Designing an antibody against a bacterial GIY-YIG domain

The binder, an antibody Fv, covers a strand of this bacterial GIY-YIG domain-containing protein, along with the nearby N-terminus and the end of the C-terminal helix. The surface mixes exposed backbone with charged and aromatic side chains. Nothing here is measured: every structure and outcome comes from a prediction model.

Target sequence: MHFAYMVRCSDNSLYSGYTKGNGPEKRIEMHNRGIGSKYTRARLPVKLVYFEKFQSKSEAMKREYAFKKLNKKQKEKLVKEFGME

Starting binder: VH: EVQLVESGGGVVQPGRSLRLSCAASGFKFRVYAMHWVRQAPGKGPEWVAVILGLNGKKHSADSVKGRFTISRDNSFNTLYLQMNSLGPEDTAVYYCARSSIRGTQSFSNNGMGFWGQGTLVTVSS VL: QSVLTQPPSVSGAPGQRVTISCTGSSSNIGAGYEVHWYQQLPGRAPKLLIFDDDKRHSGVPDRFSGSKSGTSASLAITGLQTEDEAYYYCQSWDNSIKGNVFGGGTKVTVL

Structure prediction before any mutation:
């Protein structure tokens, strides 16, 4: 299974990523252990606030690329409407 | 608690139309994929249609394509099935079902984790 | 004929193990699409037991388990109990018909 996700960082910024597996939660644990990314390692702790599940890697990565083109207001709207926070 | 309540079933003549509703409560409706599944007497379930939560994209089984339209109203937490040109082969209990997880963005699903009790549609001359 | 094939019935005594097969093809299970399993009691809506091949849905006892290999899937019920007497359906996605598909169903009888 493939996921495009966003995490809330300690500085209140949003970080988007891609992962595969049984859910995005294991990837968030890796971030919080400092082995996820350079961006999040400087801004711990992080928490999962948004995700979408796709059947294919290409669809999930296309969506993650689209997230990186959004401004903060647009990302915040997605997070609010998703209702995990 | 998650609740799904179907309504709008009944007895109709061939060629007529019927609109089913499914009232949803106990969860954030907007972010879940929703399905209609039907079950003819003495038969197994048959998937009818899906509408995704986030982007509202939808897809229907070939057996109902062009005749049935799935839709949703996120303001009223309600799922709909517009059924046109009904025939005897459409006689079934129609179930509303929710995907087991939020955020699904494919028409293939993660299991239909919650189901209503169904509404009976009988097409009879 | 169902796209996913299940035996029409299986039976077992209380305490025994039964398995239910779900045979697909390269256009569904064999293409890597997940398999889900439902229990249906008479007059009731289906209830999700197993999703994503092997994950138990909330509240489902661990005597229910799922597996998938190649183009087929299996539901196992261990420690069979009288309340397990029901119809069981597998479900996946089929790329040829572009739709979600259910198996024909298996009646489990507890002897």
């Amino acid at each position: 299974m493939h996921f495009a996700y966003m995490v809330r960082c300690s500085d209140n910024s949003l970080y988007s990523g891609y992962t595969k597996g049984n859910g995005p939660e294991k990837r968030i644990e890796m971030h919080n252990r400092g082995i996820g990314s350079k961006y999040t390692r400087a801004r711990l702790p992080v928490k999962l606030v948004y995700f979408e599940k796709f059947q294919s890697k290409s669809e999930a990565m296309k969506r993650e690329y689209a997230f990186k083109k959004l401004n903060k207001k647009q990302k915040e709207k997605l997070v609010k409407e998703f209702g995990m926070e | 608690e998650v609740q799904l309540v179907e309504s709008g079933g009944g007895v109709v003549q061939p060629g007529r139309s019927l609109r089913l509703s499914c009232a949803a409560s106990g969860f954030k409706f907007r972010v879940y994929a929703m399905h209609w599944v039907r079950q003819a007497p003495g038969k197994g379930p048959e998937w009818v249609a899906v509408i995704l939560g986030l982007n509202g994209k939808k897809h229907s089984a070939d057996s109902v394509k062009g005749r049935f339209t799935i839709s949703r109203d996120n303001s009223f937490n309600t799922l709909y099935l517009q059924m046109n040109s009904l025939g005897p082969e459409d006689t079934a209990v129609y179930y509303c079902a929710r995907s087991s997880i939020r955020g699904t963005q494919s028409f293939s699903n993660n299991g239909m984790g919650f189901w209503g009790q169904g509404t009976l549609v009988t097409v009879s001359s | 004929q169902s796209v996913l094939t299940q035996p029409p019935s299986v039976s077992g005594a209380p305490g025994q193990r039964v398995t239910i097969s779900c045979t697909g093809s390269s256009s569904n299970i064999g293409a890597g699409y997940e398999v889900h399993w439902y229990q249906q009691l008479p007059g009731r809506a289906p209830k999700l037991l197993i999703f994503d091949d092997d994950k138990r849905h909330s509240g489902v006892p661990d005597r229910f388990s799922g597996s998938k290999s190649g183009t087929s899937a299996s539901l196992a019920i261990t420690g069979l109990q009288t309340e397990d007497e029901a119809y069981y359906y597998c479900q996946s996605w089929d790329n040829s018909i572009k739709g979600n598909v259910f198996g024909g169903g298996t009646k489990v009888t507890v002897l």

Numbering is sequential along each chain, and residues without a heavy-chain or light-chain label belong to the target. At the start, CDR-H3 lies along Glu52 to Gln55 and reaches Phe82, while the light chain meets Met1, Asn22, Lys53 and Gln55. Each design is compared with the parent sequence, meaning the best one so far.

1. How do heavy-chain A33S, N110I and M112F with light-chain E34L rate as a modification? Very harmful to predicted binding. In the parent sequence, heavy-chain Asn110 in CDR-H3 rests against Lys53, light-chain Glu34 grazes Met1 and Gln55, and the other two positions make no steady target contact. The design has no reliable pose, so no single mutation can be blamed.

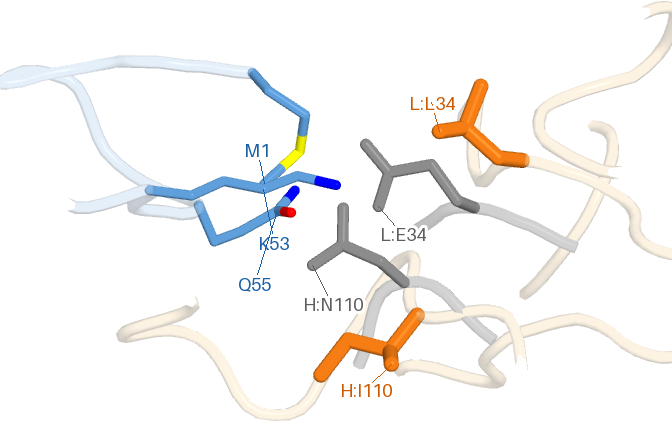
Light-chain E34L and heavy-chain N110I near target Met1, Lys53 and Gln55, with old side chains gray, new ones orange and target residues blue. The close-ups each come from a single predicted structure, whose polar contacts are dashed; the discussion ignores those that don't recur across predictions.

2. How does a design with heavy-chain R102I and S108Y and light-chain D52K and K55L compare with the parent sequence? It probably falls far short, and cannot be placed confidently. The replaced side chains all make polar contacts: heavy-chain Arg102 with the Phe82 backbone, heavy-chain Ser108 with Gln55, light-chain Asp52 with Lys53, and light-chain Lys55 with the Asn22 backbone. D52K may also turn a salt bridge into repulsion.

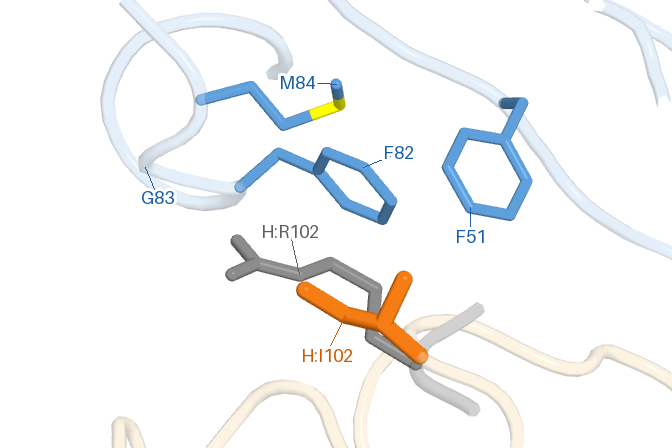
Heavy-chain R102I, laid onto the parent pose, near target Phe51, Phe82, Gly83 and Met84.

3. Is binding preserved, improved or reduced after heavy-chain V31I, T104V, Q105P and N110V? Greatly reduced, the model predicts, with no dependable pose. In the parent sequence, heavy-chain Val31 touches Phe82, and the other three positions meet Lys53. Heavy-chain Gln105 pairs with it backbone to backbone. Proline lacks an amide hydrogen and could disrupt that pairing, though it is not tested alone.

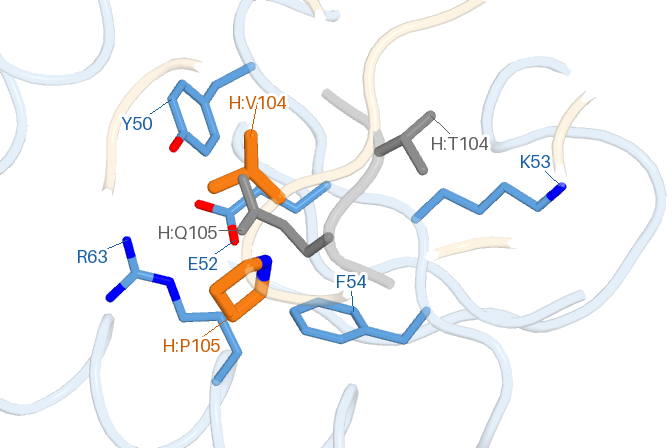
Heavy-chain Q105P and T104V, laid onto the parent pose, near target Glu52, Lys53 and Phe54.

4. How does heavy-chain S106D rate? Most likely beneficial. The CDR-H3 serine only brushes Lys53 and Gln55, whereas aspartate sits against both, forming a salt bridge with Lys53 and a hydrogen bond to the Gln55 backbone. Heavy-chain Gln105 gains a hydrogen bond to Glu52. These additions seem to outweigh losing the bonds from heavy-chain Ser108 to Gln55 and light-chain Asp52 to Lys53. This design becomes the parent sequence.

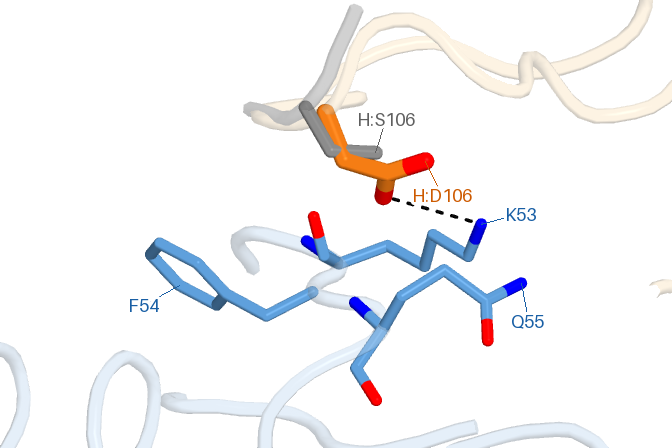
Heavy-chain S106D beside target Lys53, Phe54 and Gln55.

5. How does heavy-chain N110I alone compare with the parent sequence? It probably performs far worse. The asparagine now hydrogen-bonds to Lys53, and isoleucine keeps the contact without the bond. Heavy-chain Ser108 picks up a bond to Lys53, but the heavy-chain Asp106 salt bridge goes, as do light-chain contacts from Tyr33 to Gln55 and Asp52 to Met1. The amide may help organize the groups around the lysine.

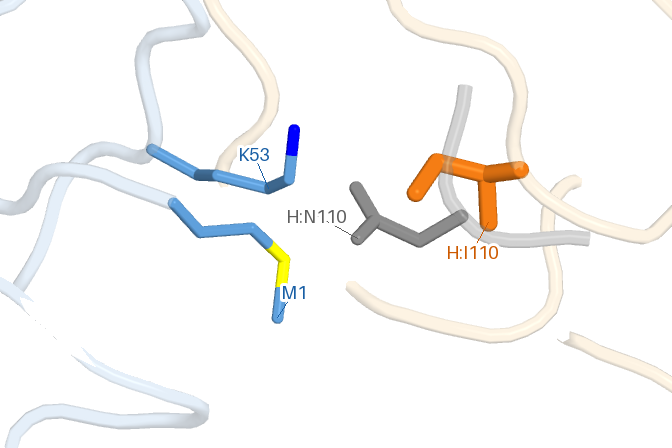
Heavy-chain N110I near target Met1 and Lys53.

6. Does heavy-chain N110L preserve, improve or reduce binding? Predicted binding drops sharply. Leucine is close to asparagine in shape but makes no steady target contact, and again heavy-chain Asp106 loses its salt bridge and light-chain Asp52 leaves Met1. Two hydrophobic replacements with similar losses suggest that polarity matters here.

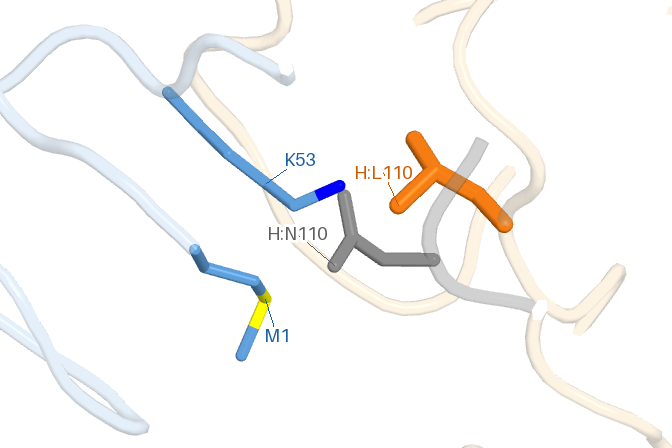
Heavy-chain N110L near target Met1 and Lys53.

7. How do heavy-chain K28M, I101Y, G103R and N109Q rate together? Most likely very harmful, and the pose changes. Heavy-chain Gly103 had paired with the Lys53 backbone, while the new arginine lies near Arg63, a like charge. Heavy-chain Tyr101 spreads over Phe51, Lys53 and Phe82, heavy-chain Met28 makes a backbone hydrogen bond to Glu81, and heavy-chain Gln109 stays marginal. Repulsion and the lost pairing may outweigh the aromatic packing.

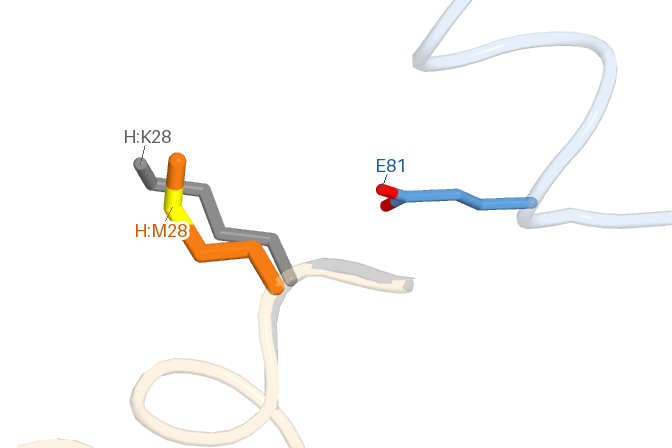
Heavy-chain K28M near target Glu81, with the old binder laid onto the new pose.

8. How do heavy-chain R30S, L54I and N55T with light-chain E34L fare against the parent sequence? They probably outperform it. In CDR-H2, heavy-chain Ile54 keeps the leucine's contact with Glu52 and adds Phe82, while heavy-chain Thr55 stays off the target. R30S gives up a salt bridge to Glu81, and E34L keeps Met1 but loses a hydrogen bond to Gln55. Heavy-chain Asn109 gains bonds to Lys53 and Gln55, as heavy-chain Gln105 and Asp106 lose theirs to Glu52 and Gln55, respectively. Better packing may contribute, but the credit cannot be divided. All four mutations are carried forward.

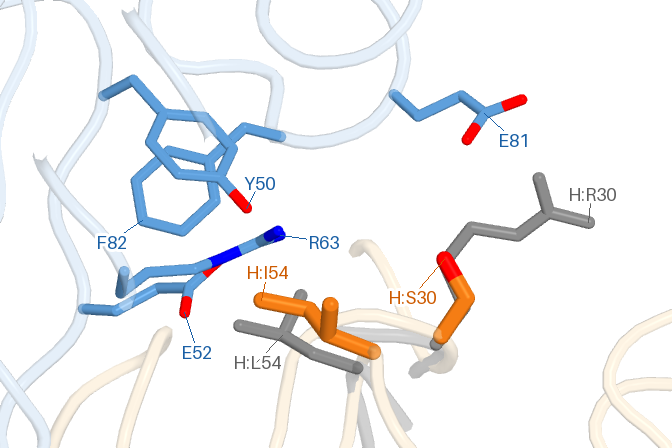
Heavy-chain L54I and R30S near target Glu52, Glu81 and Phe82.

9. Is binding preserved, improved or reduced by heavy-chain T104V and M112L with light-chain A31G and G99A? Improved, according to the prediction. The mutated positions explain little: heavy-chain Val104 touches Lys53 less than threonine did, light-chain Gly31 just reaches Gln55, and the others make no steady contact. The loops may settle differently, since heavy-chain Asp106 regains its bond to the Gln55 backbone and light-chain Tyr33 leans on Gln55. Heavy-chain Asn109 trades its bond to Lys53 for contact with Met1. This is the new parent sequence.

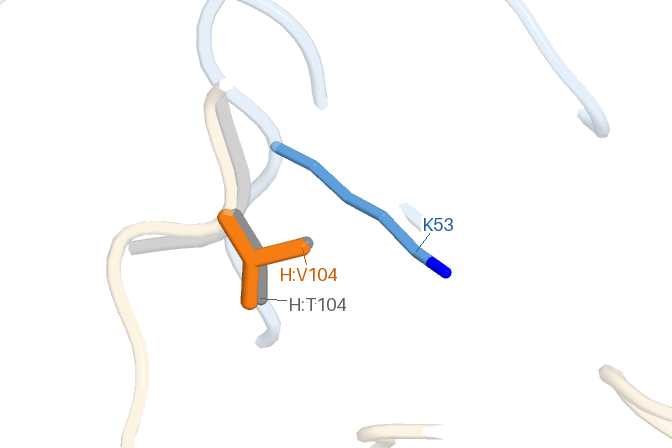
Heavy-chain T104V beside target Lys53.

10. How do heavy-chain G103R, V104L and D106Y with light-chain L34Y rate? Most likely very harmful, and no trustworthy pose emerges. All four add bulk, three of them along the target strand and the light-chain one at Met1. Crowding where heavy-chain Gly103 pairs with Lys53 and heavy-chain Asp106 bonds to Gln55 is a plausible cause.

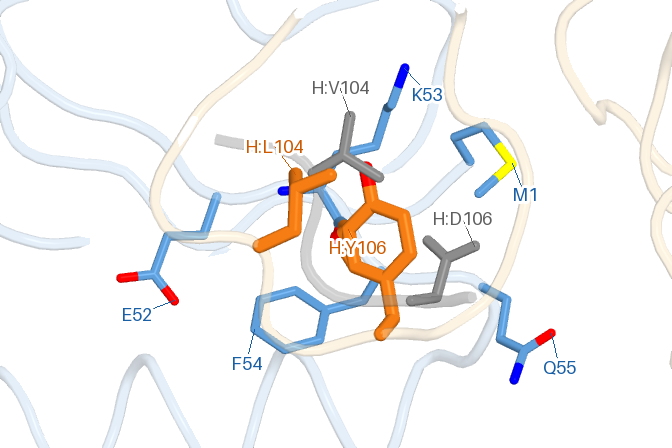
Heavy-chain D106Y and V104L near target Lys53, Phe54 and Gln55.

11. How does heavy-chain S108Q compare with the parent sequence? It probably does much worse. Glutamine packs against Gln55, which the serine hardly reaches, but heavy-chain Asn109 loses Met1 and light-chain Lys55 loses its bond to the Asn22 backbone. The longer side chain may win its contact by displacing its neighbors.

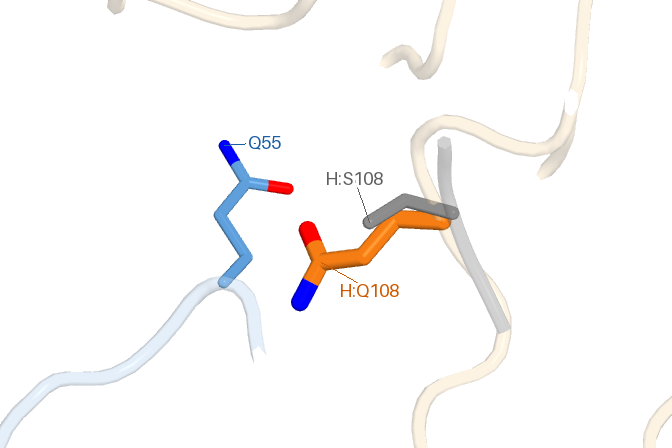
Heavy-chain S108Q beside target Gln55.

12. Do heavy-chain S30A, I54G, V104L and D106E preserve, improve or reduce binding? A large reduction is predicted, with the pose left uncertain. S30A and V104L alter marginal contacts. I54G removes the side chain lying on Glu52 and Phe82, and D106E keeps the charge but may overshoot the Gln55 backbone. Their effects cannot be separated.

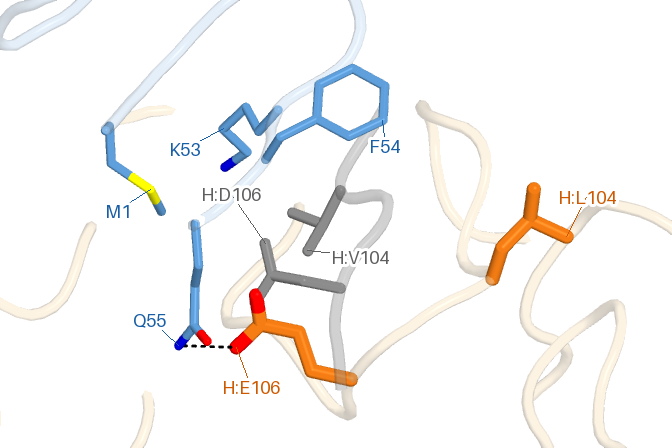
Heavy-chain D106E and V104L near target Lys53, Phe54 and Gln55.

13. How do heavy-chain K28S, I101D and R102K with light-chain Y33W rate? Very harmful to modelled binding, although heavy-chain Asp101 gains a salt bridge to Lys53 and heavy-chain Ser108 bonds to Gln55. Arginine at heavy-chain 102 bonds to the backbones of both Phe82 and Gly83, whereas lysine holds only Phe82. Light-chain Trp33 stays on Gln55, and heavy-chain Ser28 leaves the target. Heavy-chain Asn109 loses Met1 and Gln55, and light-chain Lys55 its bond to Asn22. These scattered losses apparently outweigh the gains.

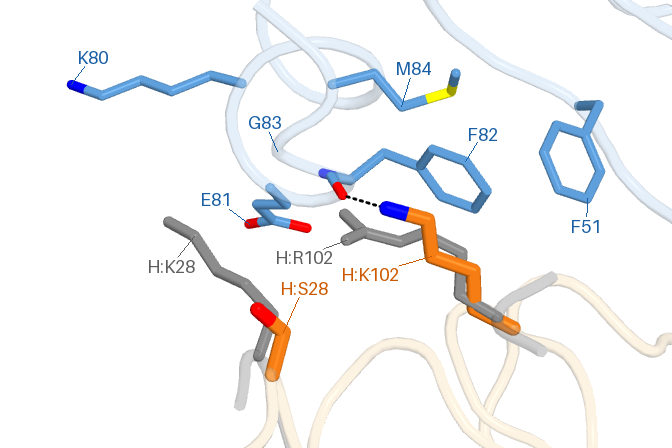
Heavy-chain R102K and K28S near target Glu81, Phe82 and Gly83.

14. How do heavy-chain K28E, S30D, I54P and Q105R fare against the parent sequence? They probably do far worse, and the model cannot settle on a pose. The first two bring acids to CDR-H1 positions near Glu81, where repulsion is possible. The others replace side chains that cover Glu52, with Phe82 on one side and Phe54 on the other.

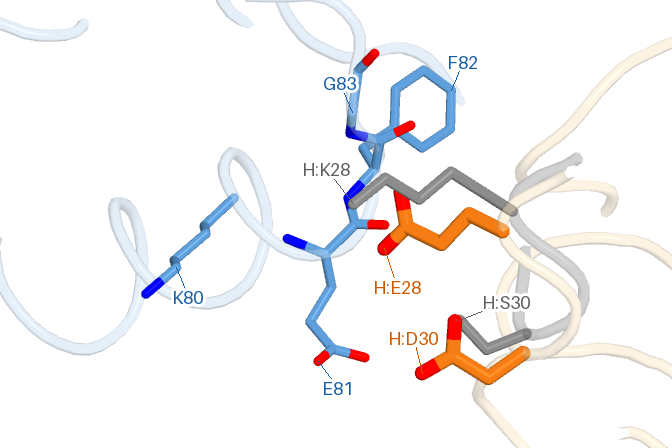
Heavy-chain K28E and S30D, laid onto the parent pose, near target Lys80, Glu81 and Phe82.

15. Is binding preserved, improved or reduced by heavy-chain S30I, I101L and R102Y with light-chain D52N? Heavily reduced in the prediction, with no credible pose. The first two alter only faint contacts. Tyrosine is unlikely to reproduce the bonds from heavy-chain Arg102 to Phe82 and Gly83, and asparagine cannot keep the salt bridge that light-chain Asp52 again makes with Lys53. Either loss could matter.

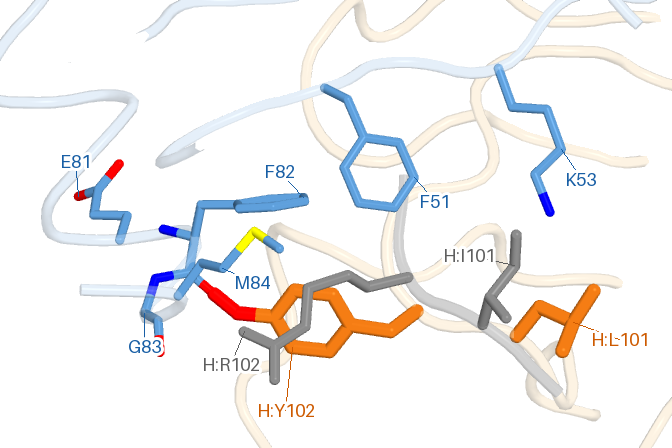
Heavy-chain R102Y and I101L near target Phe51, Lys53, Phe82 and Gly83.

Design 9 is the best overall, with a confidently modelled interface and far better predicted binding than the start. It carries heavy-chain R30S, L54I, N55T, T104V, S106D and M112L, and light-chain A31G, E34L and G99A.

Final binder: VH: EVQLVESGGGVVQPGRSLRLSCAASGFKFSVYAMHWVRQAPGKGPEWVAVILGITGKKHSADSVKGRFTISRDNSFNTLYLQMNSLGPEDTAVYYCARSSIRGVQDFSNNGLGFWGQGTLVTVSS VL: QSVLTQPPSVSGAPGQRVTISCTGSSSNIGGGYLVHWYQQLPGRAPKLLIFDDDKRHSGVPDRFSGSKSGTSASLAITGLQTEDEAYYYCQSWDNSIKANVFGGGTKVTVL

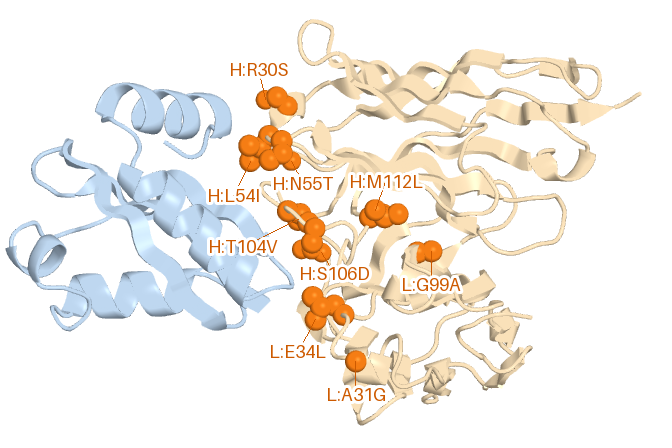
The final complex, with the target pale blue, the binder pale orange and side chains that differ from the start as orange spheres.

What does this target want from a binder? The predictions favor backbone pairing with Lys53 through heavy-chain Gly103 and Gln105, a short acid at heavy-chain 106 for the Gln55 backbone, and light-chain Asp52 opposite the Lys53 charge. Around Phe82, they favor compact hydrophobic side chains at heavy-chain 31 and 54, with heavy-chain Arg102 bonding to the backbone. Heavy-chain Asn109 and light-chain Tyr33 and Leu34 cover Met1 and Gln55, while light-chain Lys55 holds Asn22.

Single mutations give the firmest evidence: the predictions favor aspartate over serine at heavy-chain 106, asparagine over isoleucine or leucine at heavy-chain 110, and serine over glutamine at heavy-chain 108. More tentatively, the combined designs argue against bulk or proline in the paired stretch of CDR-H3, replacing heavy-chain Arg102, and placing like charges near Lys53, Arg63 or Glu81.